A methionine in a loop of the target offers two kinds of grip: a greasy side chain to lean against and a backbone open to hydrogen bonds. The target is a helix-turn-helix domain-containing protein from Actinomycetes, possibly just one domain of it, and the binder is a 71-residue minibinder. All structures and binding effects here are computed, and none is measured.

Target: MDRMARVPSPIAALVGSRIVARRKELGISAAELSRRSGVSAANISFYENGRSLMNIGSLLRIASALEIDPSVLLDGVQLAVTEQQEYRG

Starting binder: PSEEEKAALIADAKQEAKDEEAKRVKEADEAVDAMGRSKEAKEELKRLLYPYIKLHVKLALKQNILEIRNA

That methionine is the target's M54, and the binder's Y52 and H56 both hydrogen-bond to its backbone. Nearby, leucines on the binder's second helix cover a largely nonpolar surface. Each round alters the parent, the best design so far, and a change is carried forward only if it improves the prediction.

Problem 1. Do L45Y and L49N together tend to improve or spoil binding?

Solution. They are predicted to spoil it badly, so the parent stays. In the binder's second helix, L45 rests on the target's P70, and L49 on its I56 and L74. The variant cannot be placed reliably. A bulky ring may crowd the first spot, or a polar amide may suit the second poorly; the pair cannot tell us which.

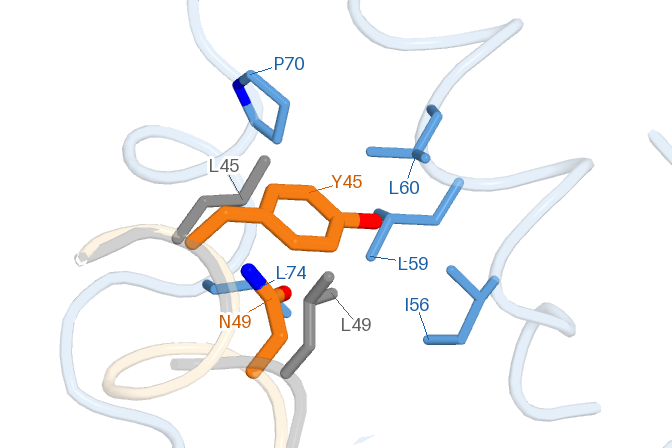
L45Y and L49N laid onto the parent's pose near target I56, P70 and L74, with old side chains gray, new ones orange and target residues blue. The close-ups each come from a single predicted structure, whose polar contacts are dashed; the discussion ignores those that don't recur across predictions.

Problem 2. E20L: good idea or bad idea for binding?

Solution. Neither, really: predicted binding holds steady, and the parent stays. E20, in the binder's first helix, has no lasting partner. Leucine only grazes the target's M1, probably burying too little surface to matter.

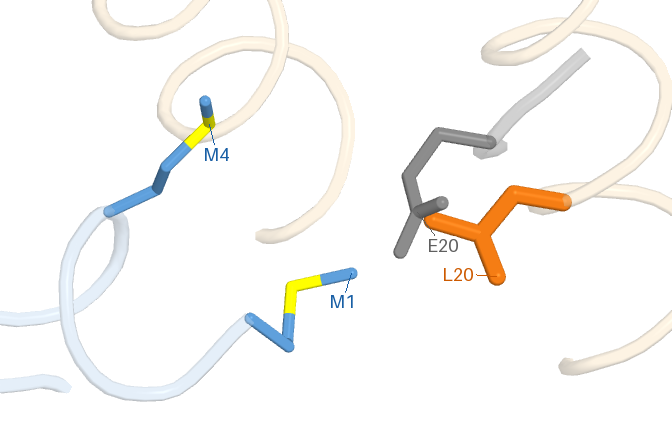
E20L beside target M1 and M4.

Problem 3. Would the H56Y variant bind more weakly than the parent, or more strongly?

Solution. The two are modelled as roughly equal, so H56 stays. This second-helix histidine touches the target's L53 and bonds to its M54 backbone. Tyrosine instead hydrogen-bonds to target D2 and leans on M4, apparently an even trade.

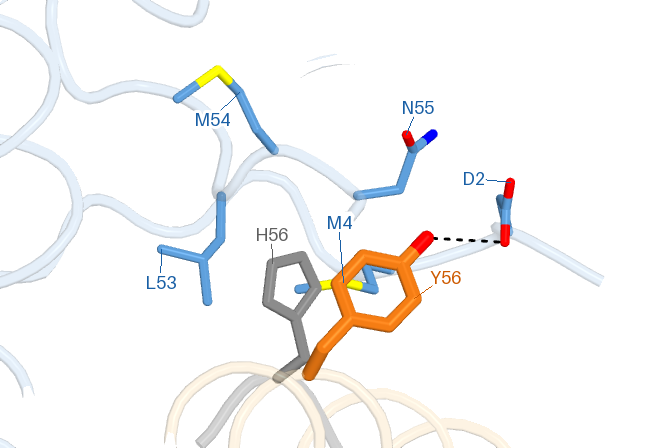
H56Y among target D2, M4, L53 and M54.

Problem 4. Does Y52I tend to improve binding or spoil it?

Solution. It spoils predicted binding and is dropped. The binder's Y52 lies against target L53, M54, I56 and L74 while bonding to the M54 backbone. With isoleucine, the pose becomes uncertain. The shorter side chain probably cannot fill this space, and it has no hydroxyl to offer.

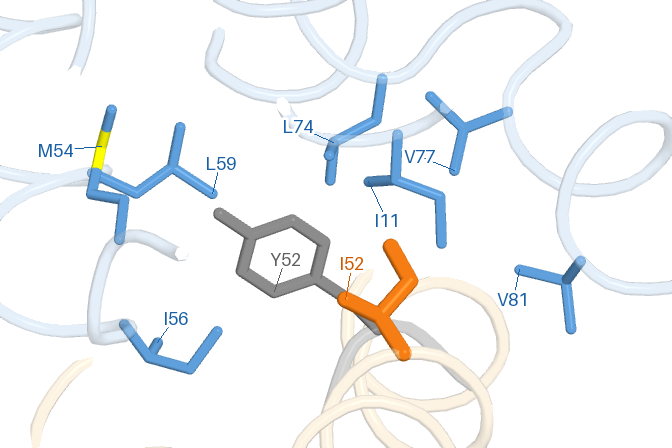
Y52I near target M54, I56 and L74.

Problem 5. Is K62W a good idea or a bad one?

Solution. Neither; expected affinity holds, and the parent stays. K62, in the binder's second helix, sits near the target's R88, positive beside positive. Tryptophan removes that pairing and lies against the arginine, but this peripheral contact seems to count for little.

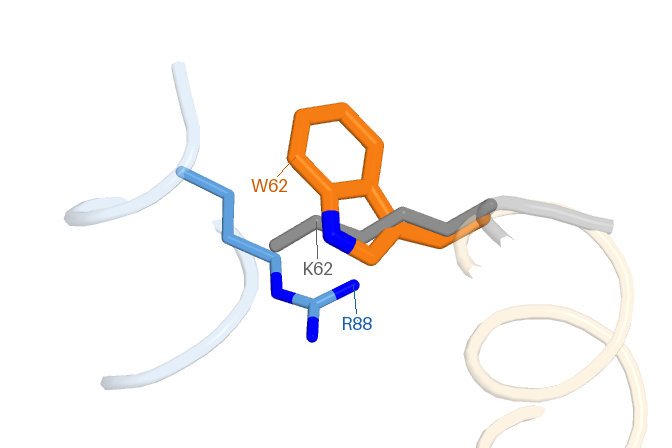
K62W beside target R88.

Problem 6. Would K58R make binding weaker or stronger?

Solution. Probably neither, by the prediction, so K58 stays. At this second-helix position, lysine and arginine alike just brush the target's Q85, and the charge is unchanged.

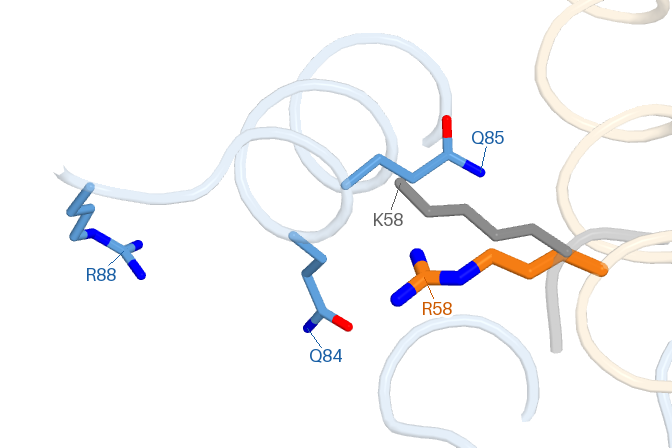
K58R near target Q84, Q85 and R88.

Problem 7. Does R37P help binding or harm it?

Solution. It is predicted to harm it and is discarded. R37, in the loop between the binder's helices, forms a salt bridge with the target's D69. Proline cannot make that bridge and also restricts the backbone. Either could explain why the variant finds no dependable pose.

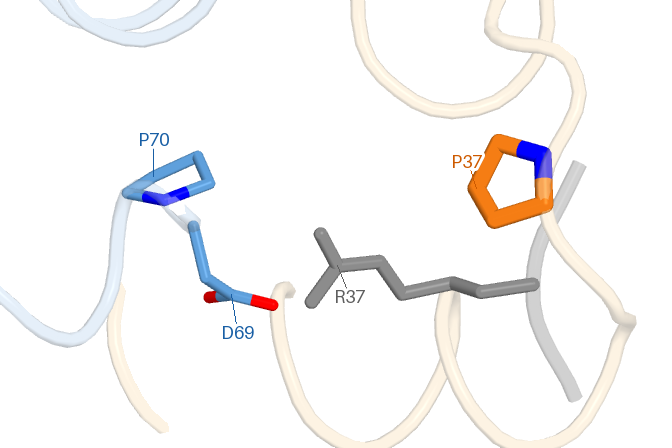
R37P near target D69 and P70.

Problem 8. Y52L with H56V: good idea or bad?

Solution. Bad idea; modelled binding drops, and the parent stays. Both original binder residues touch the target's L53 and bond to its M54 backbone. Neither new side chain can hydrogen-bond, and the placement becomes doubtful. This fits the result for Y52I, though the share due to each change is unknown.

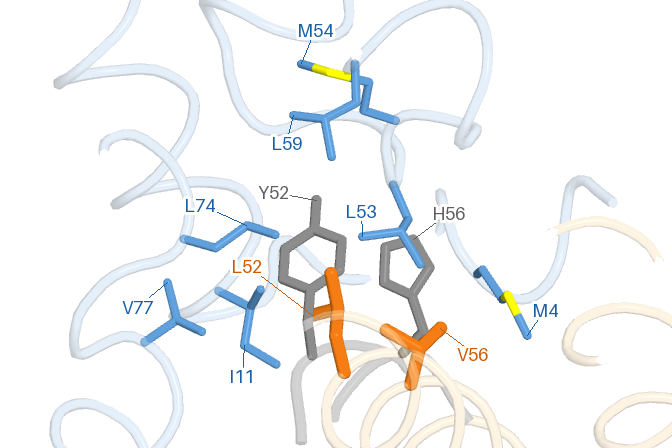
Y52L and H56V near target L53, M54 and L74.

Problem 9. Would the R37V variant bind more weakly or more strongly?

Solution. More weakly, the prediction says, so it is set aside. Valine cannot pair with the target's D69, and no clear pose emerges. Proline's rigidity is therefore unlikely to be the whole story at this loop position.

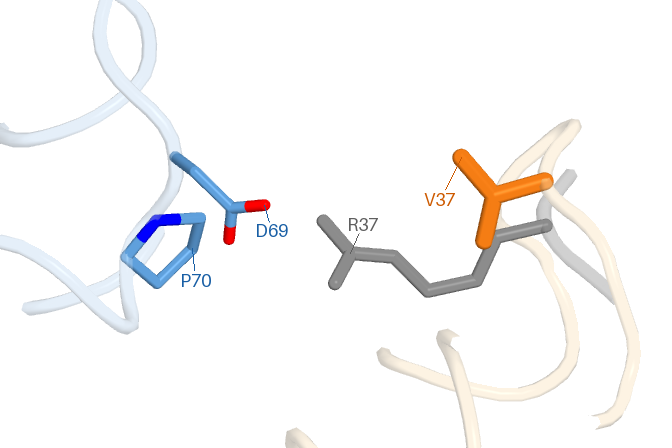
R37V near target D69 and P70.

Problem 10. Does R37Q tend to improve binding or spoil it?

Solution. It spoils computed binding, and R37 remains. Glutamine is long and polar but uncharged, and again the pose is unsettled. In this parent, the salt bridge to target D69 seems to help hold the binder in place.

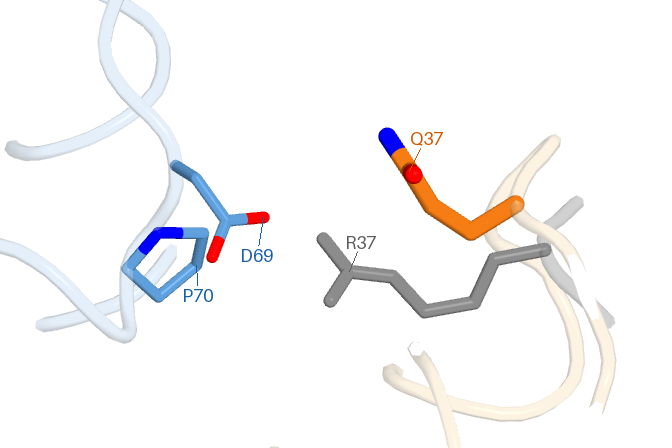
R37Q near target D69 and P70.

Problem 11. Is L45P a good idea for binding, or a bad one?

Solution. A bad one; predicted affinity falls, so L45 stays. The leucine covers the target's P70, whereas the proline variant has no trustworthy placement. Proline has less reach and lacks the backbone hydrogen a helix needs, so both contact and helix may suffer.

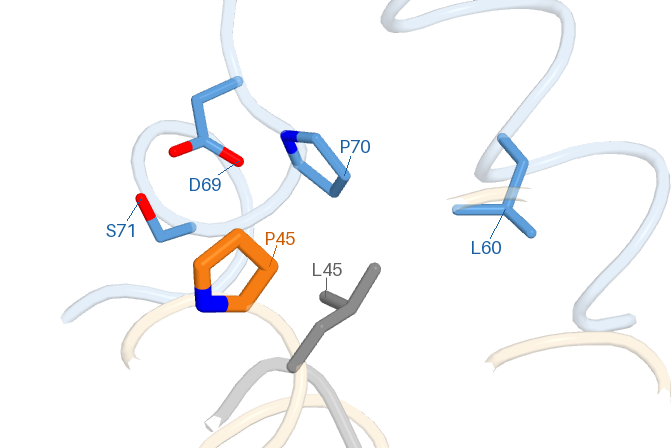
L45P near target P70 and S71.

Problem 12. Would L49F make binding weaker or stronger?

Solution. Stronger, by the prediction, and this variant becomes the parent. Phenylalanine keeps the leucine's contacts with target I56 and L74 and adds L59, L60 and P70. The larger ring seems to fill a nonpolar hollow that leucine only partly occupies. Elsewhere, binder M35 now meets target L60, binder Y52 meets target L59, and binder H56 meets target M4.

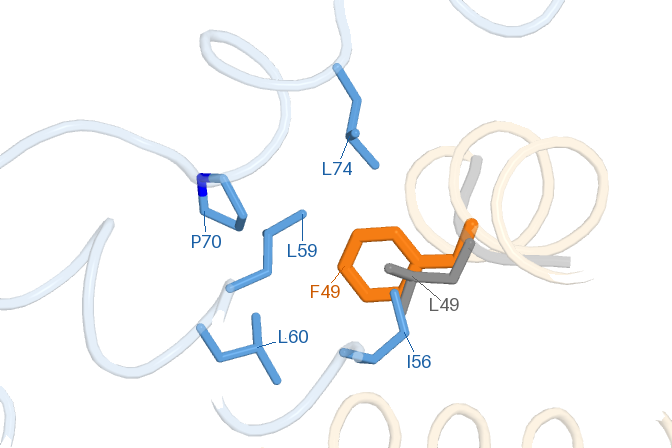
L49F among target I56, L59, L60, P70 and L74.

Problem 13. Does L59M in the binder improve binding or spoil it?

Solution. It is expected to spoil it and is dropped. Leucine and methionine at this second-helix position both touch the target's V7, so the contacts do not explain the loss.

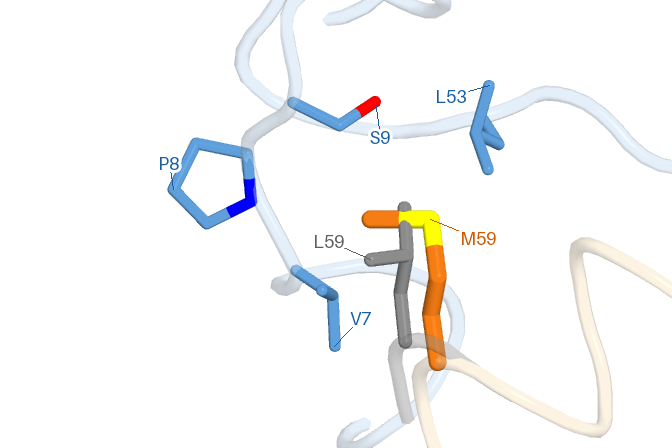
Binder L59M near target V7, P8 and S9.

Problem 14. E20F: good idea or bad?

Solution. Good idea; predicted affinity rises sharply, giving a new parent. The binder's E20 by now touches target M4, but phenylalanine spans D2, M4, A5 and L53. Since leucine did little here in an earlier parent, the broad ring probably matters more than greasiness alone.

The pose also shifts. Binder E16 reaches target M4, binder K23 forms a salt bridge with target D2, and binder R24 bonds to the target's L53 backbone. In exchange, binder M35 and F49 leave target L60, and binder Y52 leaves target I56.

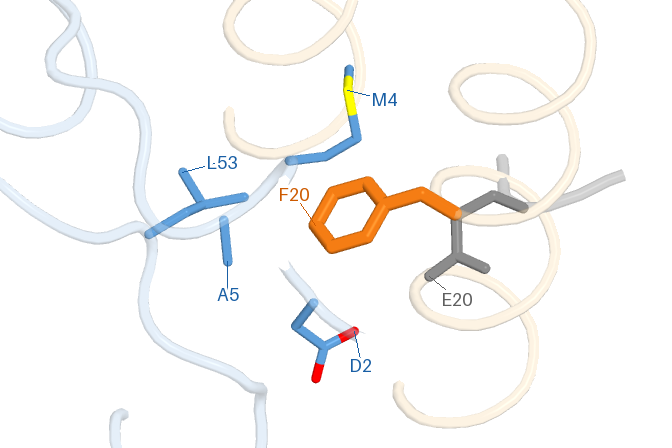
E20F among target D2, M4, A5 and L53.

Problem 15. Would L59Y in the binder give weaker binding or stronger?

Solution. Stronger, as modelled, so it is carried forward. In the shifted pose, the leucine touches target P10, while tyrosine lies along V7, S9 and P10. A flat ring plausibly covers this stretch better than leucine or methionine does. The binder's K23 and R24 lose their recent bonds, but its A17, M35 and L45 pick up target M4, L60 and S71, respectively.

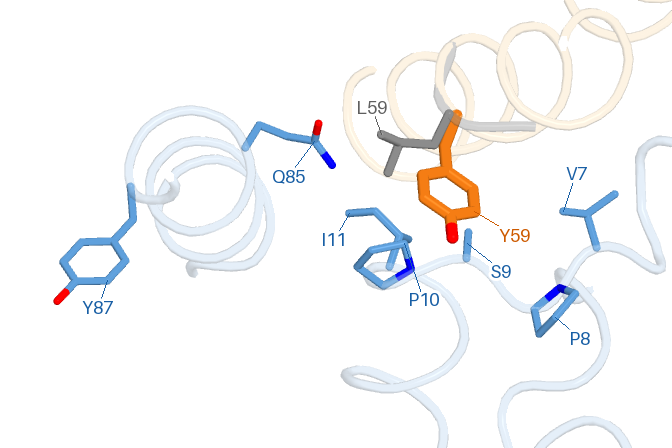
Binder L59Y near target V7, S9 and P10.

Problem 16. Does M35A tend to improve binding or spoil it?

Solution. It spoils predicted binding, so M35 stays. This methionine in the binder's loop reaches the target's L60, and alanine appears too short to do so. Binder L45 and Y52 also lose contacts, and gains at binder R24 and A28 evidently do not compensate.

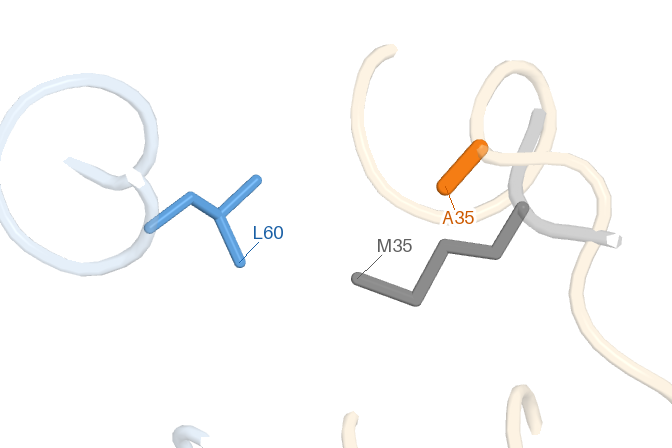
M35A beside target L60.

Problem 17. R37S with P51I: good idea or bad?

Solution. Good idea; computed affinity rises, and both changes are kept. Serine gives up the salt bridge to target D69 and finds no steady partner. In the binder's second helix, isoleucine keeps proline's contact with target Q78, adds V77, and may make the helix more regular. Binder A28 and V32 gain target I56, and binder L48 gains target V77, while binder A17, Y52 and L55 shed some contacts. Neither change is tested alone, so neither can take the credit, but this design can evidently do without the bridge.

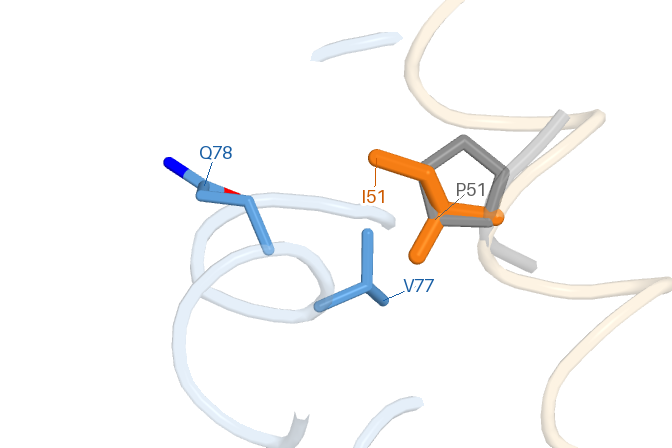
P51I beside target V77 and Q78.

The best design overall carries E20F, R37S, L49F, P51I and L59Y. It is predicted to bind far better than the start, with a confidently modelled interface.

Final binder: PSEEEKAALIADAKQEAKDFEAKRVKEADEAVDAMGSSKEAKEELKRLFYIYIKLHVKYALKQNILEIRNA

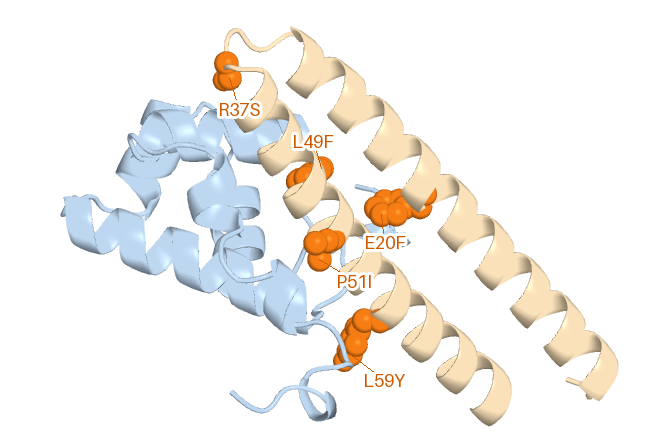
The whole final complex, with the target pale blue, the binder pale orange and side chains that differ from the start as orange spheres.

For this target, the predictions favor broad nonpolar coverage with aromatic rings at key binder positions. F49 sits against target I56, L59 and L74, F20 against target M4, A5 and L53, and Y59 along target V7, S9 and P10. Binder Y52 combines bulk with a hydrogen bond to the target's M54 backbone. Around these, the predictions favor greasy side chains with enough reach: binder M35 for target L60, binder L45 for target P70, and perhaps binder I51 for target V77.

Binder position 56 tolerates histidine or tyrosine, and the changes tried at 58 and 62 make little difference. Avoid shrinking binder Y52 or M35, placing proline at 45 or methionine at 59, or combining L45Y with L49N. Take care with binder R37: every lone replacement tried weakens predicted binding, and its loss is tolerated only as serine alongside P51I, in a parent with more extensive nonpolar contact.